# Mutating a nanobody against a bacterial hydrolase

The target is a hydrolase from Pseudomonadota, or possibly one domain of it. The site combines two helical stretches with an adjoining loop, and the binder is a 113-residue nanobody. All structures and binding effects here are computed, not measured.

Target sequence: MTDPRRLLVIEEARGWLGTPYHHMGRVKGAGTDCLMMLAEIYEAADVVPEIEVPFYSPDWHLHRDAERYLEGMMQYACEIEGPPQPGDIALFKFGRCFAHGAIVIEWPRVIHAWYNAGVLYADATQPQLTGRPVRFFDPFV

Starting nanobody: QVQLQESGGGLVQAGGSLRLSCAASGNSFSLRILGWYRQAPGKEREFVAAITYRLKTLYADSVKGRFTISRDNAKNTVYLQMNSLKPEDTAVYYCASLLVNYWGQGTQVTVSS

Co-folded model of the target and the binder:
């Protein structure tokens, strides 16, 4: 049996499928971006403490500082070296920073929020994600 | 410190019902996801059901439709209603705090044919 906590996260994530992409959006069904989606899903699944980051800021500074996102991630999750498990977080490098997050369903299959497509399933071997450096995080430790 | 105290176990005939209770105390994190595991003699502990503070539920396939988990957040008590019991349900049932990986001492459920 897969860890029940991981199943709770995956079921919440599936409820977000089809949510349109909106920069800084945090509303299931109405709009979200990749980082706000992660915060909302893990909080709503009851698997983490309340996340104390300024996700509601209307300005773009959250997406300018990938190290701040990595530091915030490590407050709630531990980086792992082995194959990711369902419910883990995959953080992809875009440009110079690790700034794009996804929830692992069964690696390389993920759920993420993609610009102009919204929240959908994706495969990390597909052209949009393949070959990018990726780091994995376990939020259940 | 989390504390979990199970009660309600006992002997019941196949087809019967039992209701288990778990009185829980601890910080909000340790009480966020509560659930039940069971262990039959000579077997590994297995997941039965879980419920979050927001009342989302999850069940093992072997108990779906027969068992119902619920919780009273005002009392910090979780319940497992077990219906249509089978001899295969015989086990020690443990209340669990899933986020801190803690189990109570367990309560015996024995289902006779």
């Amino acid at each position: 049996m897969t860890d029940p906590r991981r199943l709770l996260v995956i079921e919440e994530a599936r409820g977000w499928l089809g949510t349109p992409y909106h920069h800084m959006g945090r509303v299931k069904g109405a709009g979200t971006d990749c980082l706000m989606m992660l915060a909302e899903i893990y909080e709503a699944a009851d698997v983490v403490p309340e996340i104390e980051v300024p996700f509601y800021s209307p300005d773009w500074h959250l997406h300018r500082d990938a190290e701040r996102y990595l530091e915030g991630m490590m407050q709630y999750a531990c980086e792992i070296e082995g194959p990711p498990q369902p419910g883990d977080i995959a953080l992809f490098k875009f440009g110079r920073c690790f700034a794009h997050g996804a929830i692992v369903i069964e690696w390389p299959r993920v759920i993420h929020a993609w610009y102009n497509a919204g929240v959908l399933y994706a495969d990390a071997t597909q052209p949009q994600l393949t070959g990018r450096p990726v780091r994995f995080f376990d939020p259940f430790v | 410190q989390v504390q979990l105290q199970e009660s309600g176990g006992g002997l019941v005939q196949a087809g019967g019902s039992l209701r288990l209770s778990c009185a829980a105390s601890g910080n909000s994190f340790s009480l966020r996801i509560l659930g039940w595991y069971r262990q039959a003699p000579g077997k590994e502990r297995e997941f039965v059901a879980a419920i979050t503070y927001r009342l989302k539920t999850l069940y093992a396939d072997s108990v779906k439709g027969r068992f119902t988990i619920s919780r009273d957040n005002a009392k910090n008590t979780v319940y497992l209603q077990m219906n249509s019991l089978k001899p295969e349900d015989t086990a020690v049932y443990y209340c669990a705090s899933l986020l801190v990986n803690y189990w109570g001492q367990g309560t015996q459920v024995t289902v006779s044919s």

Numbering runs sequentially along each chain, without an antibody scheme. On the target, P4, R5, L7, L8 and E12 lie in the first helical stretch, E43 to A45 in the second, and D46 to P49 in the loop. Each variant is built on and compared with the reference, the best design so far.

## R54Y

Swapping in R54Y is predicted to leave the nanobody a far weaker binder. In CDR2, R54 forms a salt bridge with the target's D46 and a hydrogen bond to the backbone of E43. Tyrosine gives no reliable pose, perhaps because its bulky, uncharged ring cannot replace those polar contacts.

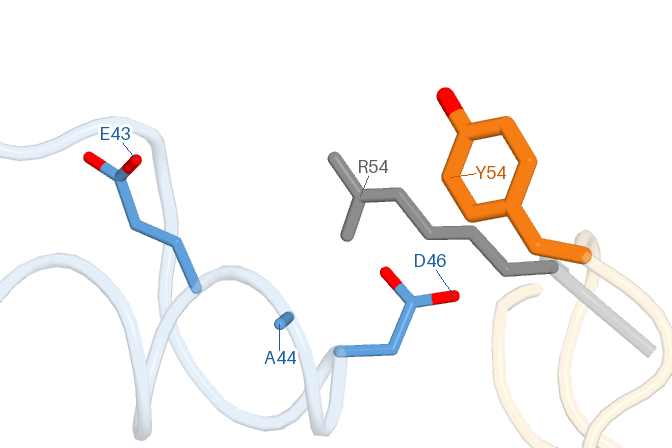
R54Y, with the old side chain in gray, the new one in orange, and target residues E43, A44 and D46 in blue. The close-ups each come from a single predicted structure, whose polar contacts are dashed; the discussion ignores those that don't recur across predictions.

## K56W

K56W sharply weakens predicted binding. This CDR2 lysine makes a salt bridge with the target's E12, and the variant cannot be placed with confidence. Tryptophan gives up the charge and may be too large to offer anything in return.

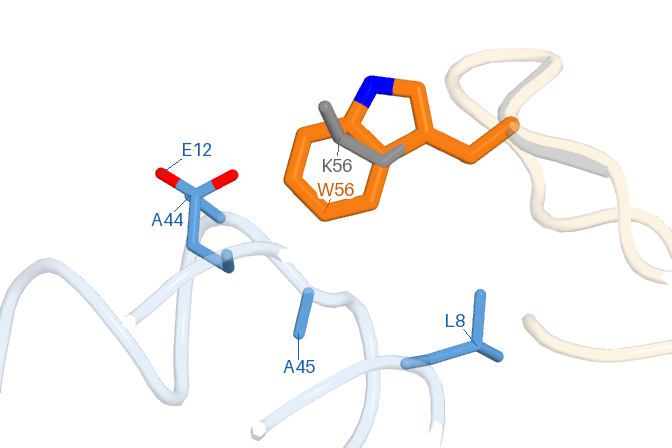
K56W laid onto the earlier pose, near target L8, E12, A44 and A45.

## T52K

For T52K, the computed call is far worse. T52, also in CDR2, rests against the target's L8 and D46 and hydrogen-bonds to the latter. Lysine might seem a natural partner for aspartate, but no convincing complex emerges, suggesting too little room for a long side chain.

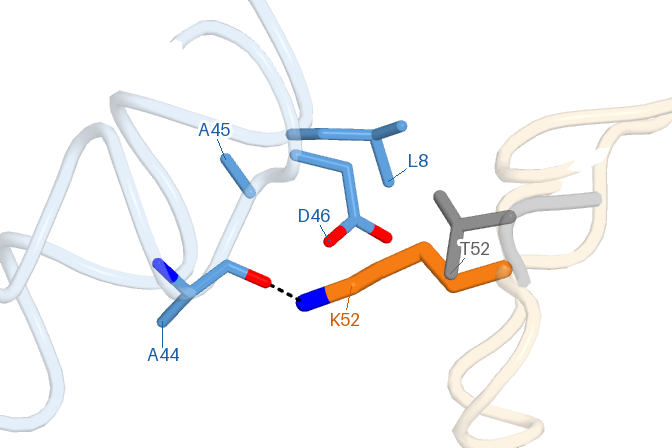
T52K with target L8, A44, A45 and D46.

## R54H+K56L

The sequence containing R54H+K56L is predicted to bind more tightly, and it becomes the reference. H54 loses arginine's salt bridge and its contacts with the target's E43 and A44, but hydrogen-bonds to D46 through both side chain and backbone. L56 trades the salt bridge to E12 for nonpolar contact with the target's L8 and A45, and the binder's T52 now meets A45 too.

Compact hydrogen bonding and hydrophobic packing may be worth more here than charge pairs, though neither mutation can be credited alone.

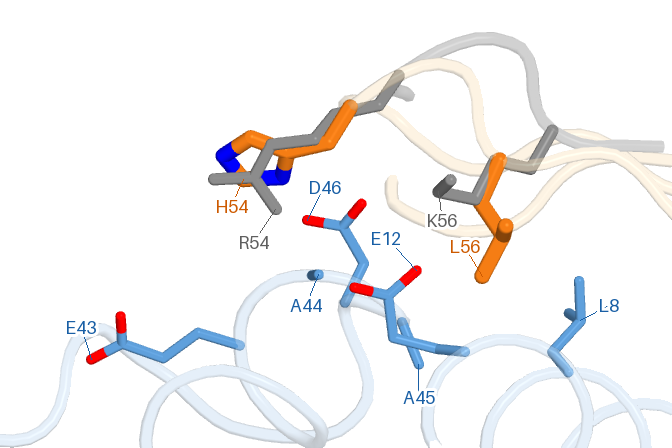
R54H+K56L with target L8, E12 and E43 through D46.

## I33V+L56N

After I33V+L56N, the binder is expected to show a large loss in affinity. In the reference, I33 of CDR1 lies against the target's L8 and D46. Shortening it while making position 56 polar probably erodes the hydrophobic cover over L8, and the variant has no dependable pose.

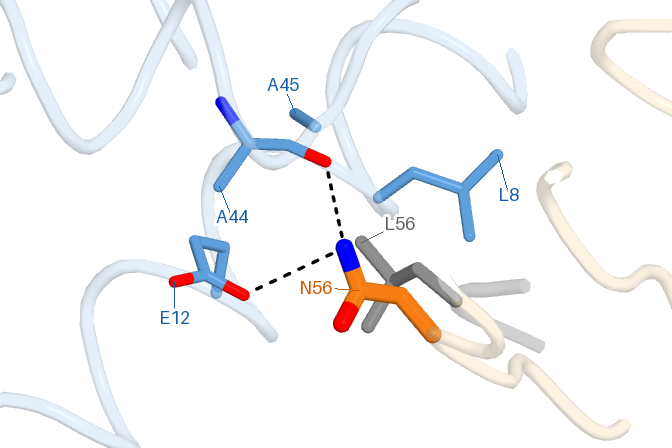
L56N with target L8, E12, A44 and A45.

## Y53W+L56I

For Y53W+L56I, the modelled result is a loss in binding relative to the reference. CDR2 position 53 bonds to the target's D46 through its backbone, which tryptophan preserves. I56 touches the target's A44 instead of L8 and A45, and the binder's T52 also loses A45. Isoleucine's branching may fit less well, but the two mutations are not separated.

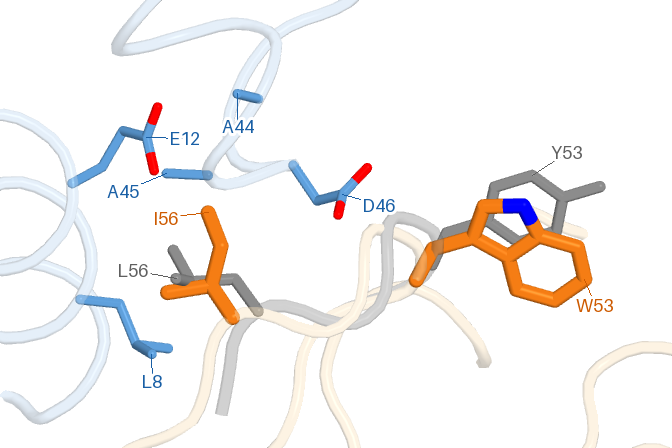
Y53W+L56I with target L8, E12, A44, A45 and D46.

## I33K+L56F

Swapping in I33K+L56F is predicted to make a much weaker binder. Both original side chains touch the target's L8, and their replacements yield no trustworthy complex. A charge beside that leucine, an oversized ring at 56, or both could be responsible.

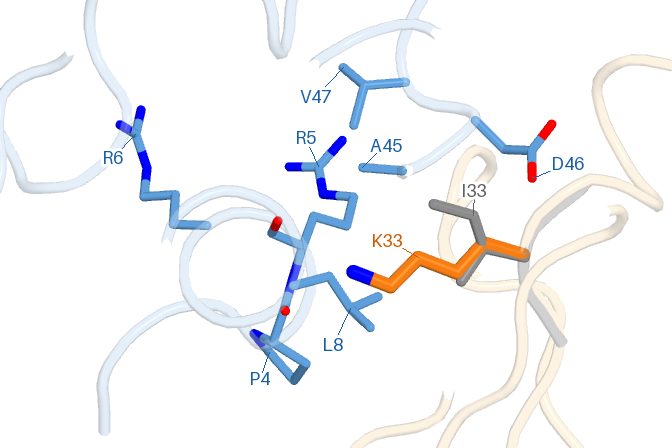
I33K laid onto the earlier pose, with target residues including R5, L8 and D46.

## I33R

I33R greatly weakens modelled binding. Arginine could in principle pair with the target's D46, but no clear pose results. It probably spoils isoleucine's nonpolar contact with L8 while bringing positive charge near the target's R5.

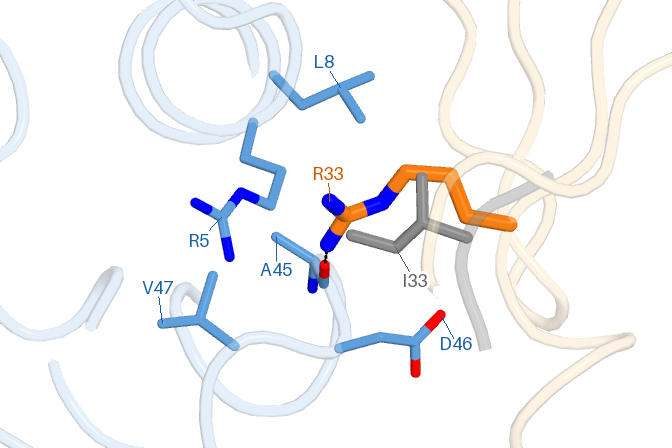
I33R with target R5, L8, A45, D46 and V47.

## T52V

The prediction for T52V is far worse. Valine is almost the same shape as threonine but lacks the hydroxyl that bonds to the target's D46. That so small a change leaves no reliable pose suggests this hydrogen bond matters a great deal.

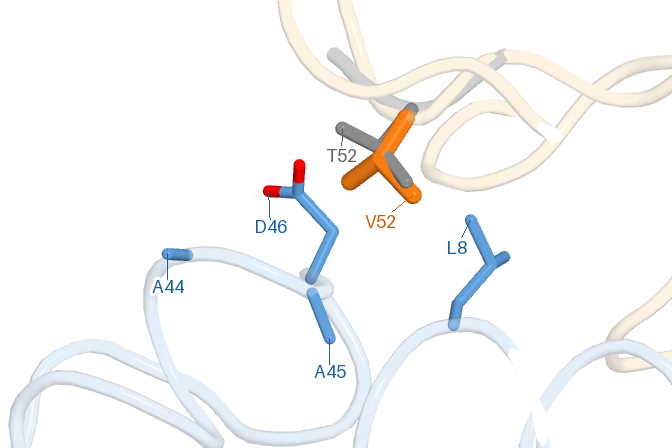
T52V laid onto the earlier pose, near target L8, A44, A45 and D46.

## I33F+T57V

The sequence containing I33F+T57V is expected to bind more loosely. F33 keeps contact with the target's L8 but exchanges D46 for R5, while CDR2 position 57 only grazes L8 before and after. The binder's H54 and L56 gain the target's A44, and framework F47 loses the target's M1. The ring at 33 seems the likelier cause, given how little 57 touches.

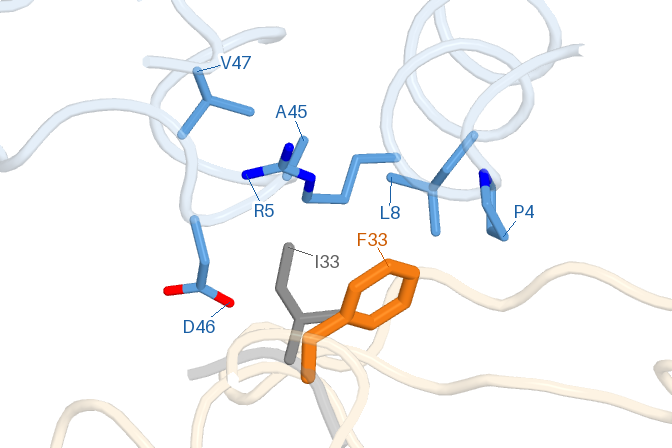
I33F with target P4, R5, L8 and A45 through V47.

## I33Y+L58F

After I33Y+L58F, predicted affinity falls far below the reference. L58 in CDR2 normally nestles against the target's P4, L7 and L8, and I33 shares L8. Aromatic rings at both positions may crowd this helix, although no pose is firm enough to show it.

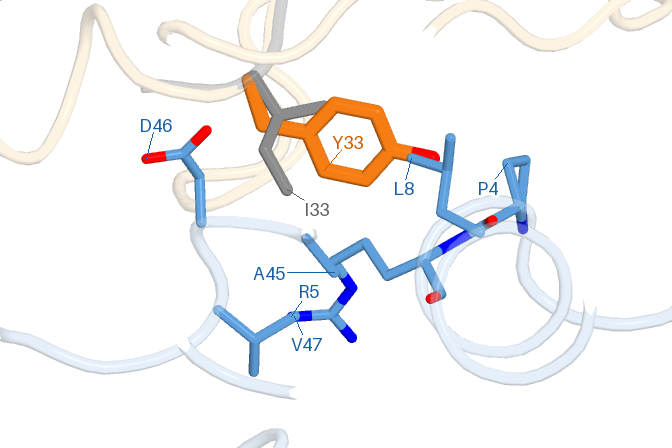
I33Y laid onto the earlier pose, with target residues including P4, R5, L8 and D46.

## H54F+L99F

For H54F+L99F, the computed result is a large loss in binding. Phenylalanine cannot make histidine's side-chain hydrogen bond to the target's D46, and it adds bulk at CDR3 position 99, where leucine leans on the target's R5. The variant's placement is uncertain. The outcome echoes R54Y, but either mutation could be responsible.

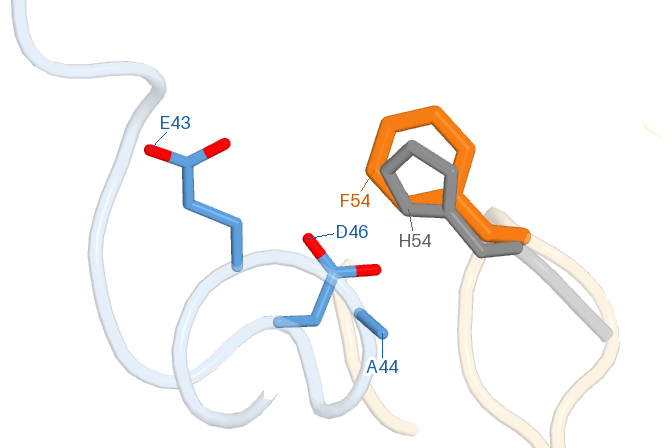
H54F with target E43, A44 and D46.

## A50P

Swapping in A50P is predicted to leave an about equally good binder, so it is not carried forward. This CDR2 alanine only brushes the target's L8, whereas proline sits against P4 and L8. Losses nearby may cancel that gain: the binder's T52 lets go of L8 and its L58 of P4, while its F47 shifts from M1 to L7.

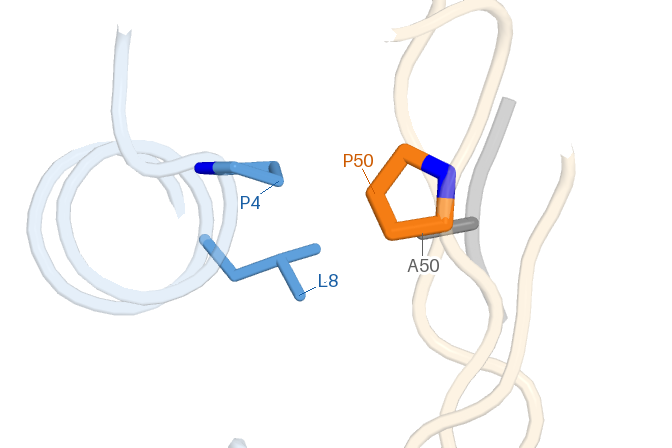
A50P with target P4 and L8.

## I33F+T52S

I33F+T52S weakens predicted binding. F33 meets the target's P4, R5 and L8 but again leaves D46. S52 keeps the hydrogen bond to D46 and adds one to the backbone of the target's A44, yet loses L8. Other contacts shift as in I33F+T57V, which casts suspicion on the shared phenylalanine without isolating it.

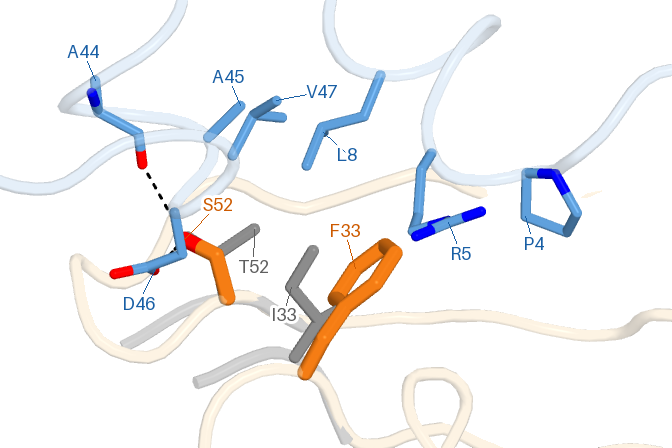
I33F+T52S with target P4, R5, L8 and A44 through V47.

## L99H

For L99H, the computed call is far better, and it joins R54H+K56L in the reference. Where leucine simply rests on the target's R5, histidine hydrogen-bonds to R5 and to the backbone of D46. Its ring can both donate and accept hydrogen bonds, which plausibly suits it to bridging helix and loop. Elsewhere, the binder's R32 gains the target's P49, and L56 slips off the target's L8.

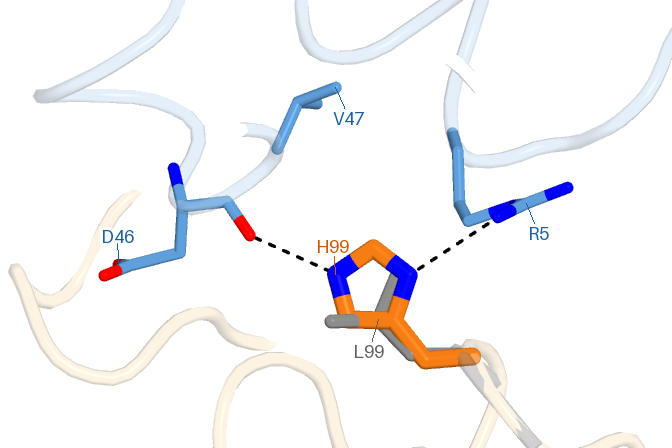
L99H with target R5, D46 and V47.

## T57I

After T57I, the binder is expected to roughly match the reference in affinity, and the mutation is not kept. Threonine and isoleucine both merely skim the target's L8, so the extra hydrophobic surface probably has little to act on.

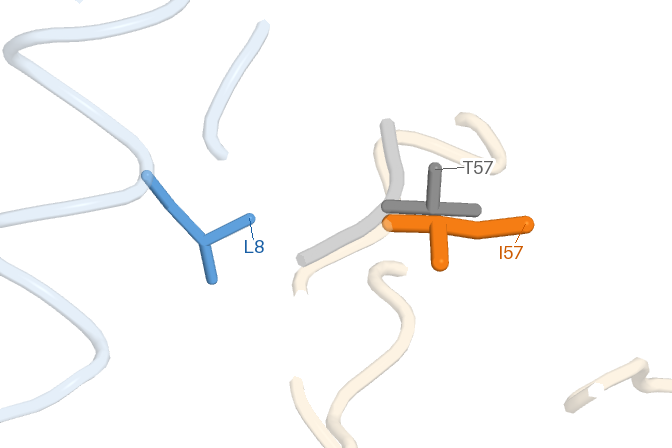
T57I with target L8.

## The final design

The best design is R54H+K56L+L99H, which has a confidently modelled interface and is predicted to bind far better than the start.

Final sequence: QVQLQESGGGLVQAGGSLRLSCAASGNSFSLRILGWYRQAPGKEREFVAAITYHLLTLYADSVKGRFTISRDNAKNTVYLQMNSLKPEDTAVYYCASLHVNYWGQGTQVTVSS

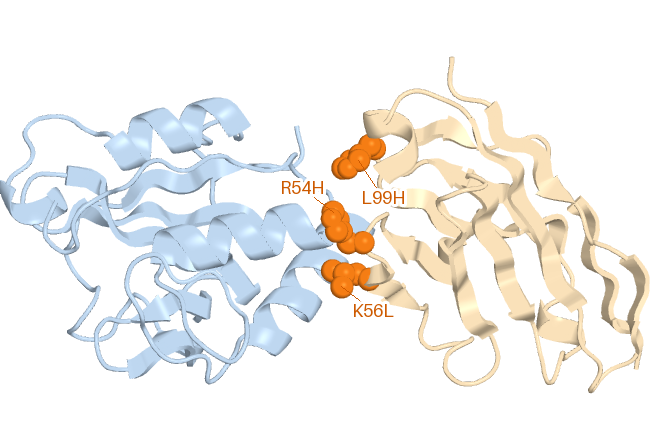
The final complex, with the target in pale blue, the binder in pale orange and the mutated side chains as orange spheres.

## What this target wants from a binder

The predictions favor surrounding the target's D46 with hydrogen bonds. In the binder, these come from a small hydroxyl-bearing residue at 52, preferably threonine, the backbones of 53 and 54, and histidines at 54 and 99. H99, which also bonds to the target's R5, is the one improvement traceable to a single mutation.

Around that polar center, they favor medium-sized aliphatic side chains. The binder's I33 covers the target's R5, L8 and D46, its L58 covers P4, L7 and L8, and its L56 ends up against E12, A44 and A45. Positions 50 and 57 offer no predicted gain with the residues tried.

The clearest things to avoid are lysine or valine at 52, arginine at 33, tyrosine at 54 and tryptophan at 56. More broadly, every variant that introduces phenylalanine, tyrosine or tryptophan is predicted to bind worse, though most carry a second mutation. Added positive charge near the target's D46 fares poorly too, so fit and hydrogen bonding appear to count for more here than opposite charge alone.